A minibinder against a bacterial reactive intermediate/imine deaminase

The surface that this binder covers on its target, a bacterial reactive intermediate/imine deaminase, is made of loops. They come from near the beginning, the middle and the end of the chain, and carry a mixture of charged, polar and nonpolar side chains.

The target sequence is: MEEKHAFQTDKAAITGGPYSQAIIHNGLIYTSGQGAIDPKTNQISLGTIEEESKLAMENLRIILEEAGSSLDKVLKVTVYLIDMREYGRFNEVYKKFFEKNPPARTCVQAAKLPFGARVEIDVIACV

The starting binder, a helical protein of 65 residues, is: GMTPEEIRRMVEHWAKRKGYDAAEVEMALSMLAKYAKRIGKDVDSGELTREEADALSRIVLAQYA

The two are predicted to dock like this:
């Protein structure tokens, strides 16, 4: 309870660095940034903002559900976009995942994302 | 199977074609190593046959060819 616990599932995209896929502590789950890695094949799958946003959200959904959470329990979302001109197109995909009581959100433009991805997203959710 | 050095050369060649930097190469190598470990566990548990594991490995490595 007092100590954090690393969480991972083989059903979502593999981490590529020295960090956990997610951390669970005190009833909250904190995910790492998720992006354009196909969770079925673990291949980098760059594409349109729509395609990459869907992959990022699917990875988040899988991680949360495997941990006993869900998108409905998300409190905060952080979005990194490579190009803010794609903000509206990103939102059209994003809104399909959070139709009721959407979480708090920050969205900023990043100078670079790993592998030239267009989007990376992390969340904090109740477990 | 492929040696770690052969895999590194393959990923470095792929990264050069894609314009990826050294940090991205190391990230890709880490992902491959973790995936290989996960496949090994699935074979040990019986979720995959050895043949299925070999097929999946070839599919993943093809990305870097």

Every structure here is computer-generated, and every effect on binding is a prediction from scoring those structures, with nothing measured. Each round mutates the running best, initially the starting binder, and the mutations are dropped unless they improve on it. Residues belong to the binder unless marked as the target's.

Round 1 puts aspartate in place of Glu24 and tyrosine in place of Met27, both in the second helix. The variant is inferior by the score. Neither it nor the starting binder can be placed reliably on the target, so contacts cannot explain the difference.

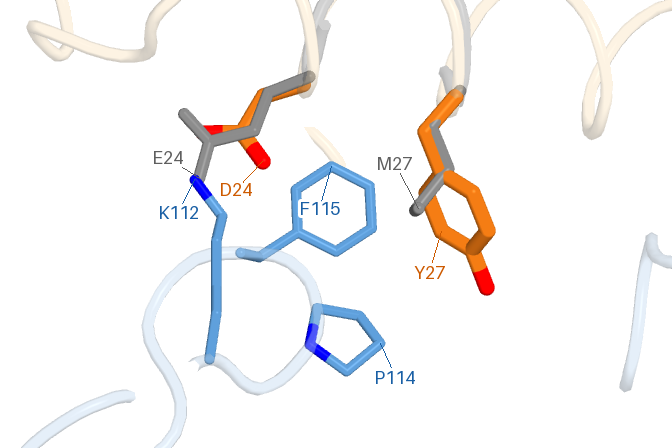
Aspartate for Glu24 and tyrosine for Met27 near target Lys112, Pro114 and Phe115, with the old binder laid onto the new pose; old side chains are gray, new ones orange and target residues blue. Only one of the repeated predictions is pictured each time, with dashes for its possible hydrogen bonds; only those that persist from model to model count as bonds in the text.

Round 2 puts arginine in place of Lys41 in the second helix and asparagine in place of Val60 in the third. Together they are predicted to stabilize the complex, and both are kept. The binder now has a definite position, with Arg41 forming a salt bridge to target Asp10 and Asn60 hydrogen bonding to target Gln43. Arginine pairs well with carboxylates, and asparagine offers a polar group that valine lacks, so either could be responsible.

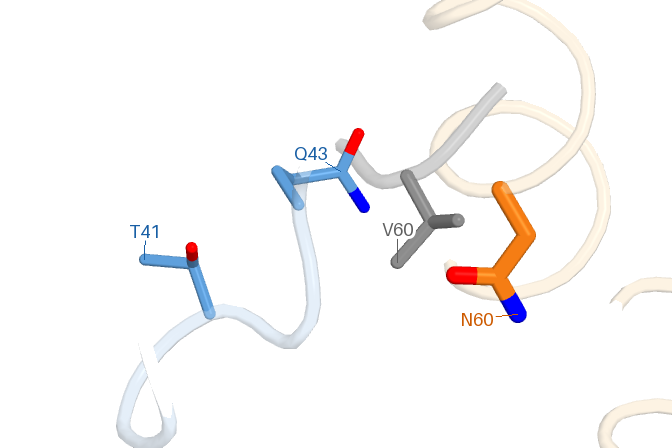
Asparagine in place of Val60, with target Thr41 and Gln43.

In round 3, glutamine in place of Asp21 and valine in place of Gln63 are predicted to destabilize the complex greatly. Asp21, in a loop, pairs with target Lys112, while Gln63, in the third helix, rests against target Gln43 and hydrogen bonds to the backbone of target Ile44. Giving up both a charge and an amide may be why the variant has no dependable placement.

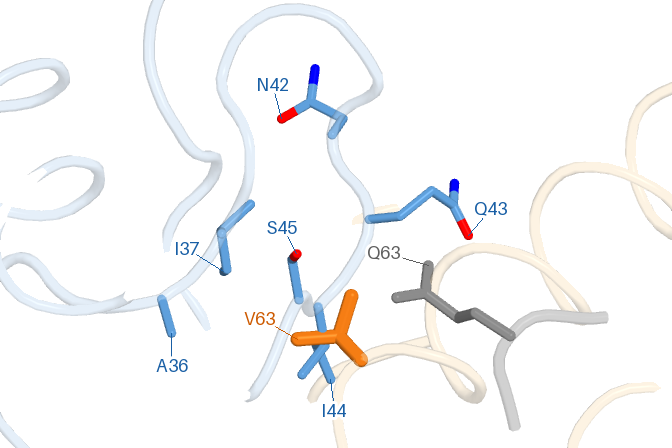
Valine in place of Gln63, overlaid on the earlier pose near target Asn42, Gln43 and Ile44.

Round 4 tries proline in place of Ala28 and valine in place of Met31, a combination far inferior by the score. Ala28 only grazes target Phe115, but Met31 lies against target Ile14 and Gly16. The variant's position is uncertain, plausibly because proline distorts the second helix, valine lacks methionine's reach, or both.

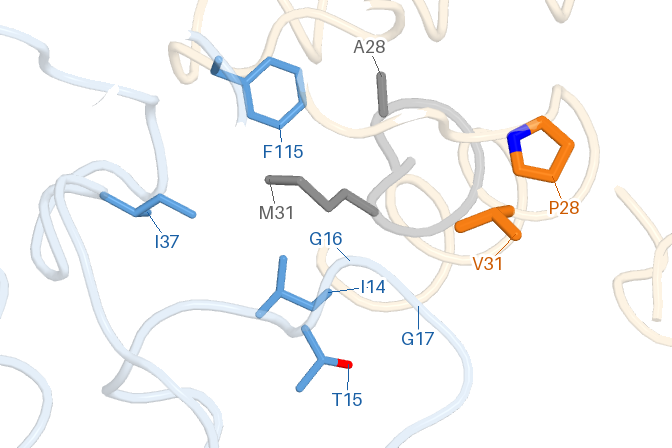
Proline for Ala28 and valine for Met31, overlaid on the earlier pose near target Ile14, Gly16 and Phe115.

Phenylalanine in place of Glu24 and serine in place of Tyr35 make up round 5, which is predicted to destabilize the complex severely. Glu24 forms a salt bridge with target Lys112 and lies against target Phe115, hydrogen bonding to its backbone. Tyr35 covers target Ile14 and Asn42 and bonds to the latter's backbone. Phenylalanine cannot supply glutamate's polar contacts, serine is much smaller than tyrosine, and no clear binding mode remains.

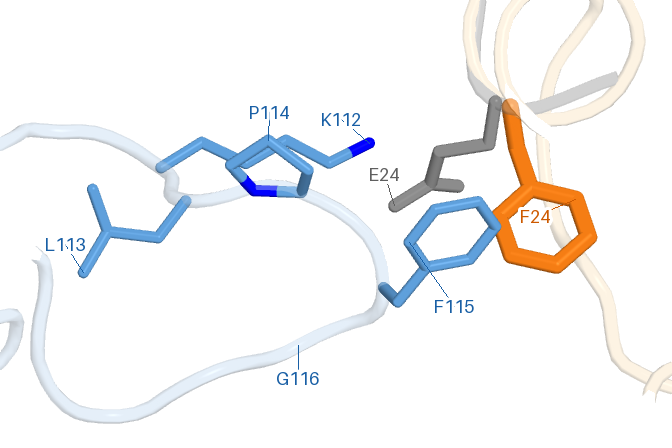
Phenylalanine in place of Glu24, overlaid on the earlier pose near target Lys112 and Phe115.

Round 6 has a single mutation, serine in place of Glu24. It is far inferior by the score, and the binder loses its defined position. Serine is short and neutral, which suggests that glutamate's charge, its reach or both are needed to engage target Lys112 and the backbone of target Phe115 together.

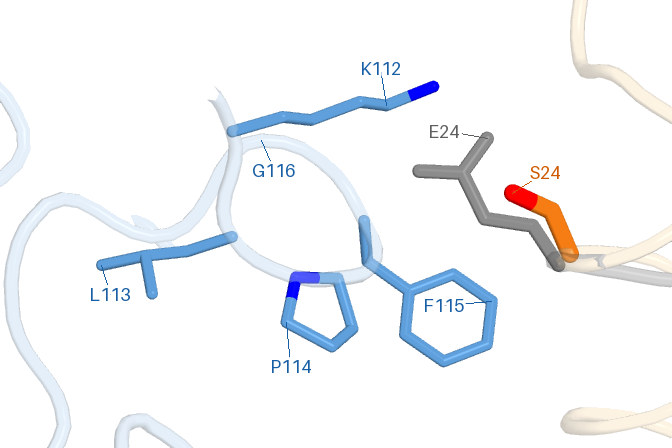
Serine in place of Glu24, overlaid on the earlier pose beside the target loop from Lys112 to Gly116.

With asparagine in place of Arg38 and tyrosine in place of Gln63, round 7 is predicted to destabilize the complex greatly. Arg38, in the second helix, holds target Asp10 by both its charge and its backbone. Asparagine cannot form that salt bridge, and tyrosine may fit poorly beside target Gln43 and Ile44. The resulting model is too uncertain to show which matters more.

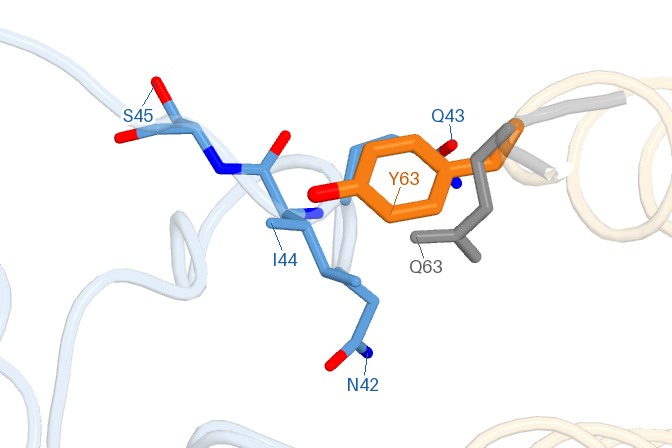
Tyrosine in place of Gln63, overlaid on the earlier pose near target Gln43 and Ile44.

Round 8 puts serine in place of Ala62 in the third helix. The variant is far superior by the score and becomes the running best. Alanine has no consistent target contact, and serine merely brushes target Gln43, too little to explain so large a gain. Elsewhere, Arg38 now reaches target Ile14 and the backbone of target Ala12, so the benefit may come from a subtle reseating of the binder.

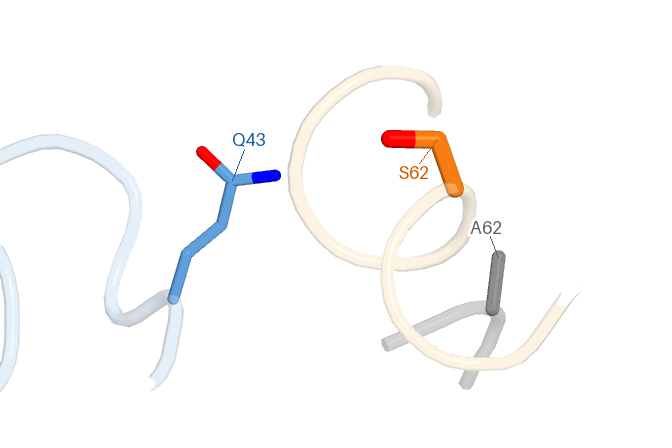
Serine in place of Ala62, with target Gln43.

Round 9 combines phenylalanine in place of Glu24 with asparagine in place of Ile59, and a large destabilization is predicted. Ile59, in the third helix, sits against target Thr41 and Gln43, packing that polar asparagine may not reproduce. The variant cannot be placed with confidence, though losing Glu24's hold on target Lys112 could account for that alone.

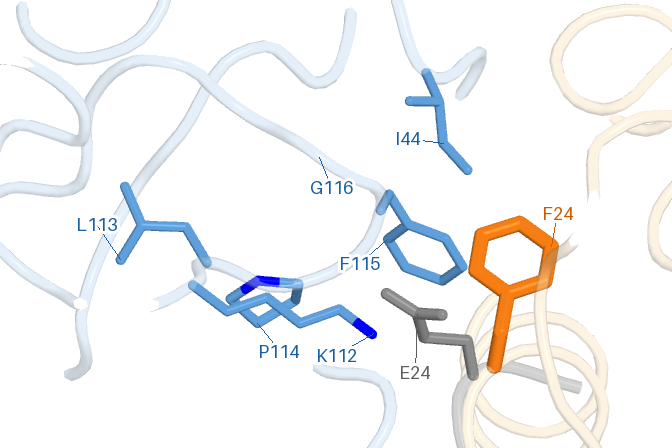
Phenylalanine in place of Glu24, overlaid on the earlier pose near target Ile44, Lys112 and Phe115.

In round 10, leucine in place of Tyr35 and alanine in place of Asn60 leave the score essentially unchanged, so the running best stands. Hydrogen bonds from Tyr35 to the backbone of target Lys40 and from Asn60 to that of target Thr41 disappear. Leucine only skims target Ile14 and Asn42, and Lys34 and Arg38 also lose contacts. The contacts do not explain why this thinner interface fares as well.

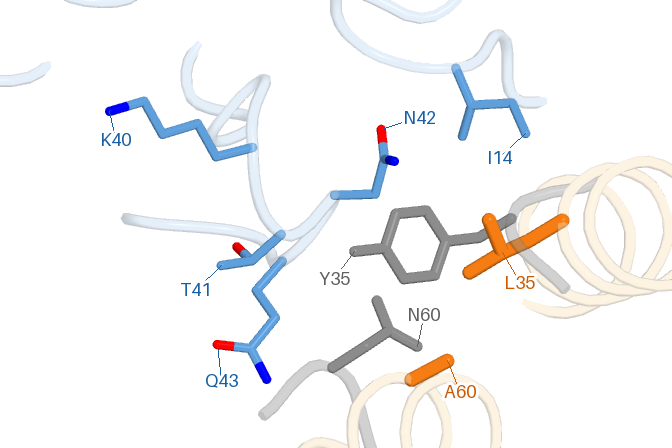
Leucine for Tyr35 and alanine for Asn60, with target Ile14, Lys40, Thr41 and Asn42.

Round 11 puts methionine in place of Asp42 and serine in place of Asn60. The pair is predicted to stabilize the complex and is carried forward. Asp42, in the second helix, sits near target Asp10, so methionine may relieve a repulsion even without a lasting contact of its own. Ser60 hydrogen bonds to target Asn42 instead of target Thr41, and Met31 gains a backbone hydrogen bond with that same asparagine. The credit cannot be divided between the mutations.

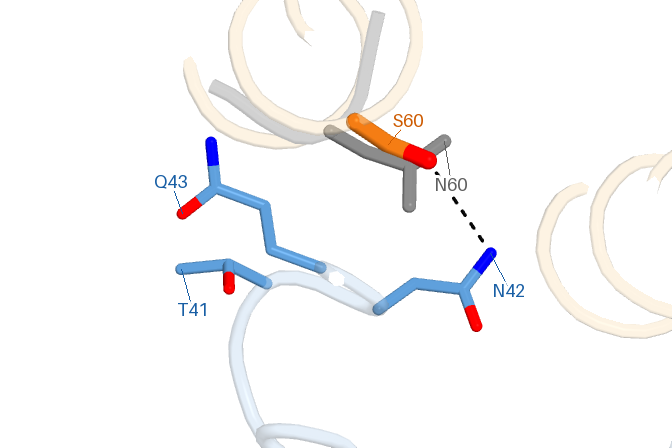
Serine in place of Asn60, with target Thr41, Asn42 and Gln43.

Serine in place of Lys34 and lysine in place of Arg41, in round 12, are far inferior by the score. Lys34 lies along target Ile14 and hydrogen bonds to target Thr15 and Gly17, whereas serine keeps only the bond to the threonine's backbone. Lys41 grazes target Gln8 and misses arginine's salt bridge to target Asp10. Farther away, Trp14 and Tyr20 lose contacts while Met31 and Tyr64 gain some, suggesting that the whole binder shifts.

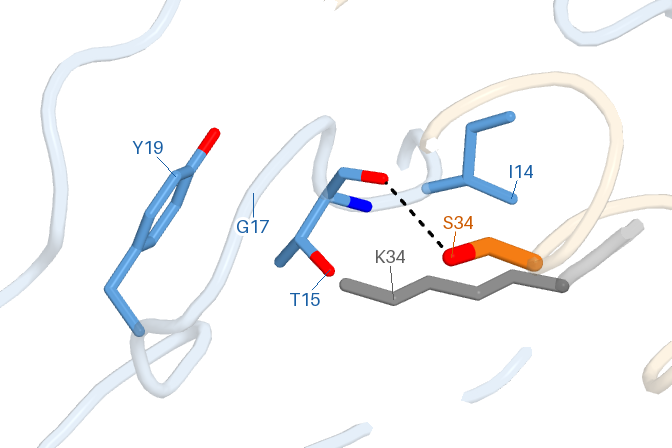
Serine in place of Lys34, with target Ile14, Thr15, Gly17 and Tyr19.

Round 13 tries tryptophan in place of Lys34 and leucine in place of Tyr64. This is predicted to destabilize the complex sharply, and no reliable arrangement emerges. Tyr64, in the third helix, has only a glancing contact with target Ile44. The likelier cause is therefore the bulky tryptophan, which is poorly suited to reproducing lysine's hydrogen bonds to target Thr15 and Gly17.

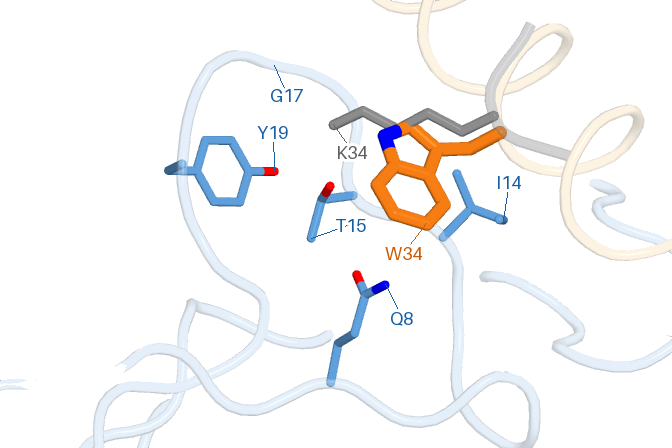
Tryptophan in place of Lys34, overlaid on the earlier pose near target Ile14, Thr15 and Gly17.

In round 14, glutamine in place of Tyr35 is inferior by the score. It keeps the hydrogen bond to the backbone of target Lys40 and still meets target Ile14 and Asn42, but no longer packs against target Lys40 and Thr41. Leu56 picks up the threonine, while Arg38 loses its salt bridge and Met31 and Ser60 also lose contacts. Given the tolerance of leucine in round 10, nonpolar bulk may matter more here than the hydrogen bond.

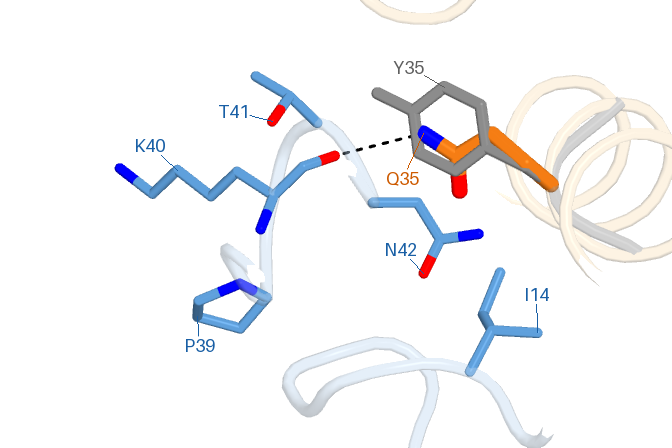
Glutamine in place of Tyr35, with target Ile14 and the target loop from Pro39 to Asn42.

Round 15 puts aspartate in place of Glu24 and valine in place of Ser60, and is predicted to destabilize the complex greatly. The binder's placement becomes doubtful. Aspartate retains the charge but may be too short to span target Lys112 and Phe115, while valine has no hydroxyl to offer target Asn42.

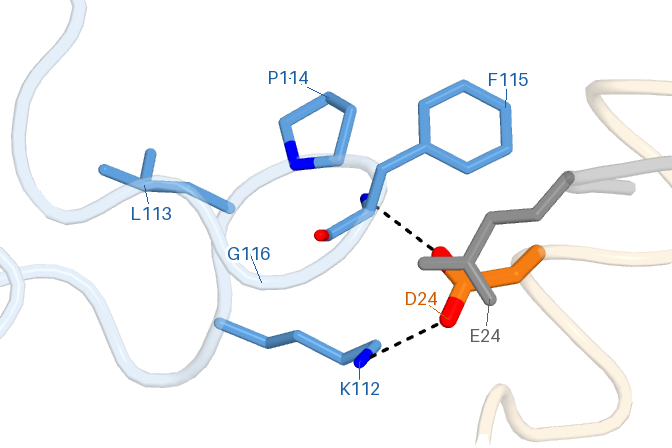
Aspartate in place of Glu24, with target Lys112, Pro114 and Phe115.

Round 16, with phenylalanine in place of Tyr20 and serine in place of Tyr35, is far inferior by the score. Phe20, in a loop, still leans on target Phe115 but lacks the hydroxyl that bonds to its backbone. Ser35 scarcely reaches target Ile14 and Asn42, and Met31 and Arg38 lose contacts too. New contacts from Leu56 and Ser62 apparently do not compensate.

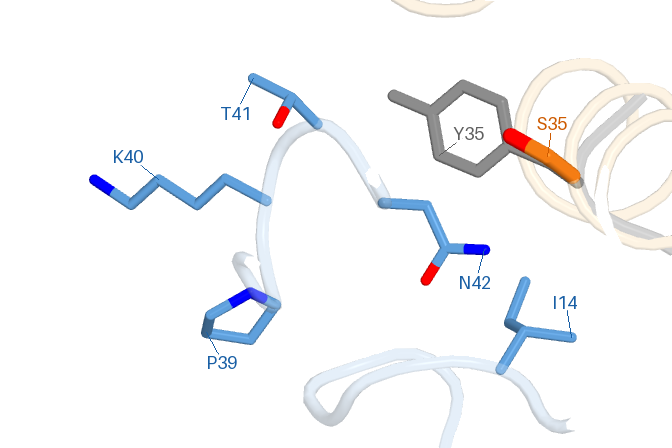
Serine in place of Tyr35, with target Ile14, Lys40, Thr41 and Asn42.

Tyrosine in place of Met27, alone in round 17, is predicted to destabilize the complex severely. The ring retains methionine's contacts with target Pro114 and Phe115 and adds target Gly16. However, Trp14 in the first helix leaves target Ile44 and Phe115, and Tyr20 loses its hydrogen bond, although Tyr64 now meets target Phe115. The larger, stiffer side chain probably gains its local contact by displacing other parts of the interface.

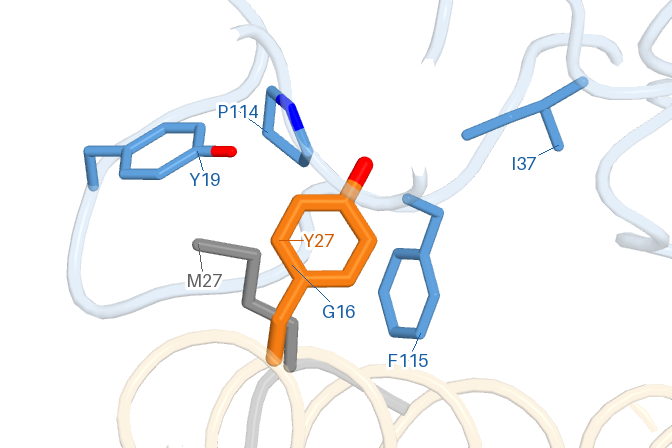
Tyrosine in place of Met27, with target Gly16, Pro114 and Phe115.

Round 18 puts alanine in place of both Arg38 and Leu56. The variant is far inferior by the score and has no trustworthy position. Besides its salt bridge, Arg38 hydrogen bonds to the target backbone at Thr9, Asp10, Ala12 and Pro39, which a methyl group cannot do. Leu56, in the third helix, only brushes target Lys40 and Thr41, so the arginine is probably the greater loss.

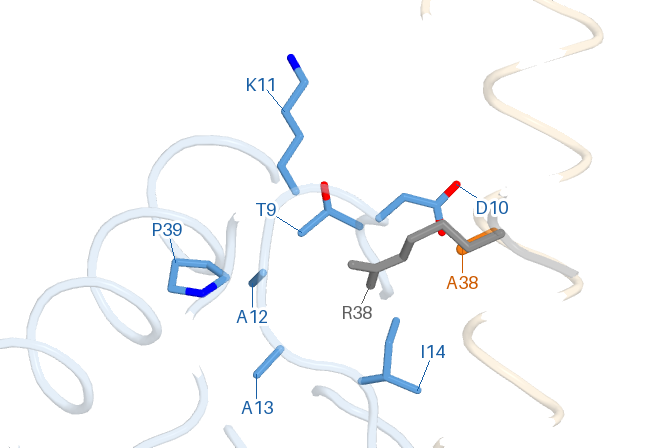
Alanine in place of Arg38, with target Thr9, Asp10, Ala12, Ile14 and Pro39.

The best design overall is the variant from round 11, far superior to the start by the score and with a confidently modelled interface. It carries arginine in place of Lys41, methionine in place of Asp42, serine in place of Val60 and serine in place of Ala62.

Its sequence is: GMTPEEIRRMVEHWAKRKGYDAAEVEMALSMLAKYAKRIGRMVDSGELTREEADALSRISLSQYA

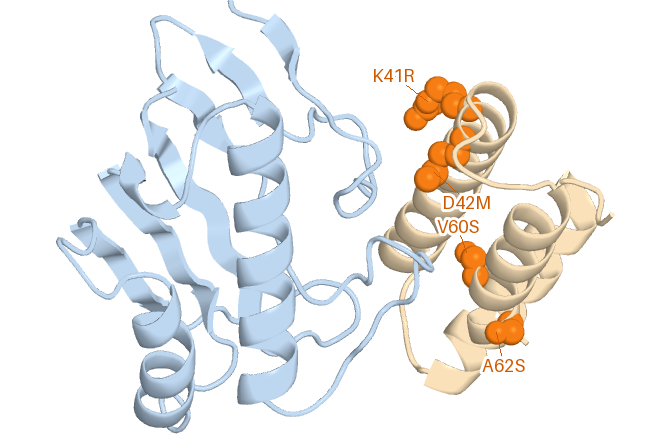
The whole final complex, with the target pale blue, the binder pale orange and side chains that differ from the start as orange spheres.

The predictions favor a binder whose second helix matches the target's charges at both ends of the site. At one end, Glu24, accompanied by Asp21, meets target Lys112, and every variant that replaces this glutamate ranks lower. At the other, target Asp10 appears to prefer arginines at binder positions 38 and 41 and no negative charge at 42. Between them, Lys34 supplies hydrogen bonds to the target's loop around Thr15.

For packing, the models favor flexible methionines at 27 and 31 and a sizeable hydrophobic side chain at 35, covering target Ile14, Pro114 and Phe115, with Trp14 and Tyr20 also gathered around that phenylalanine. Along the target stretch from Thr41 to Ile44, they favor Ile59, Ser60, Ser62 and Gln63, although only Ser62 is tested alone and a hydrogen bond from position 60 seems dispensable.

The clearest things to avoid, each predicted from a single mutation, are serine at 24, tyrosine at 27 and glutamine at 35. Paired mutations also argue, less directly, against shortening the basic side chains, shrinking position 35 to serine or putting proline in the second helix.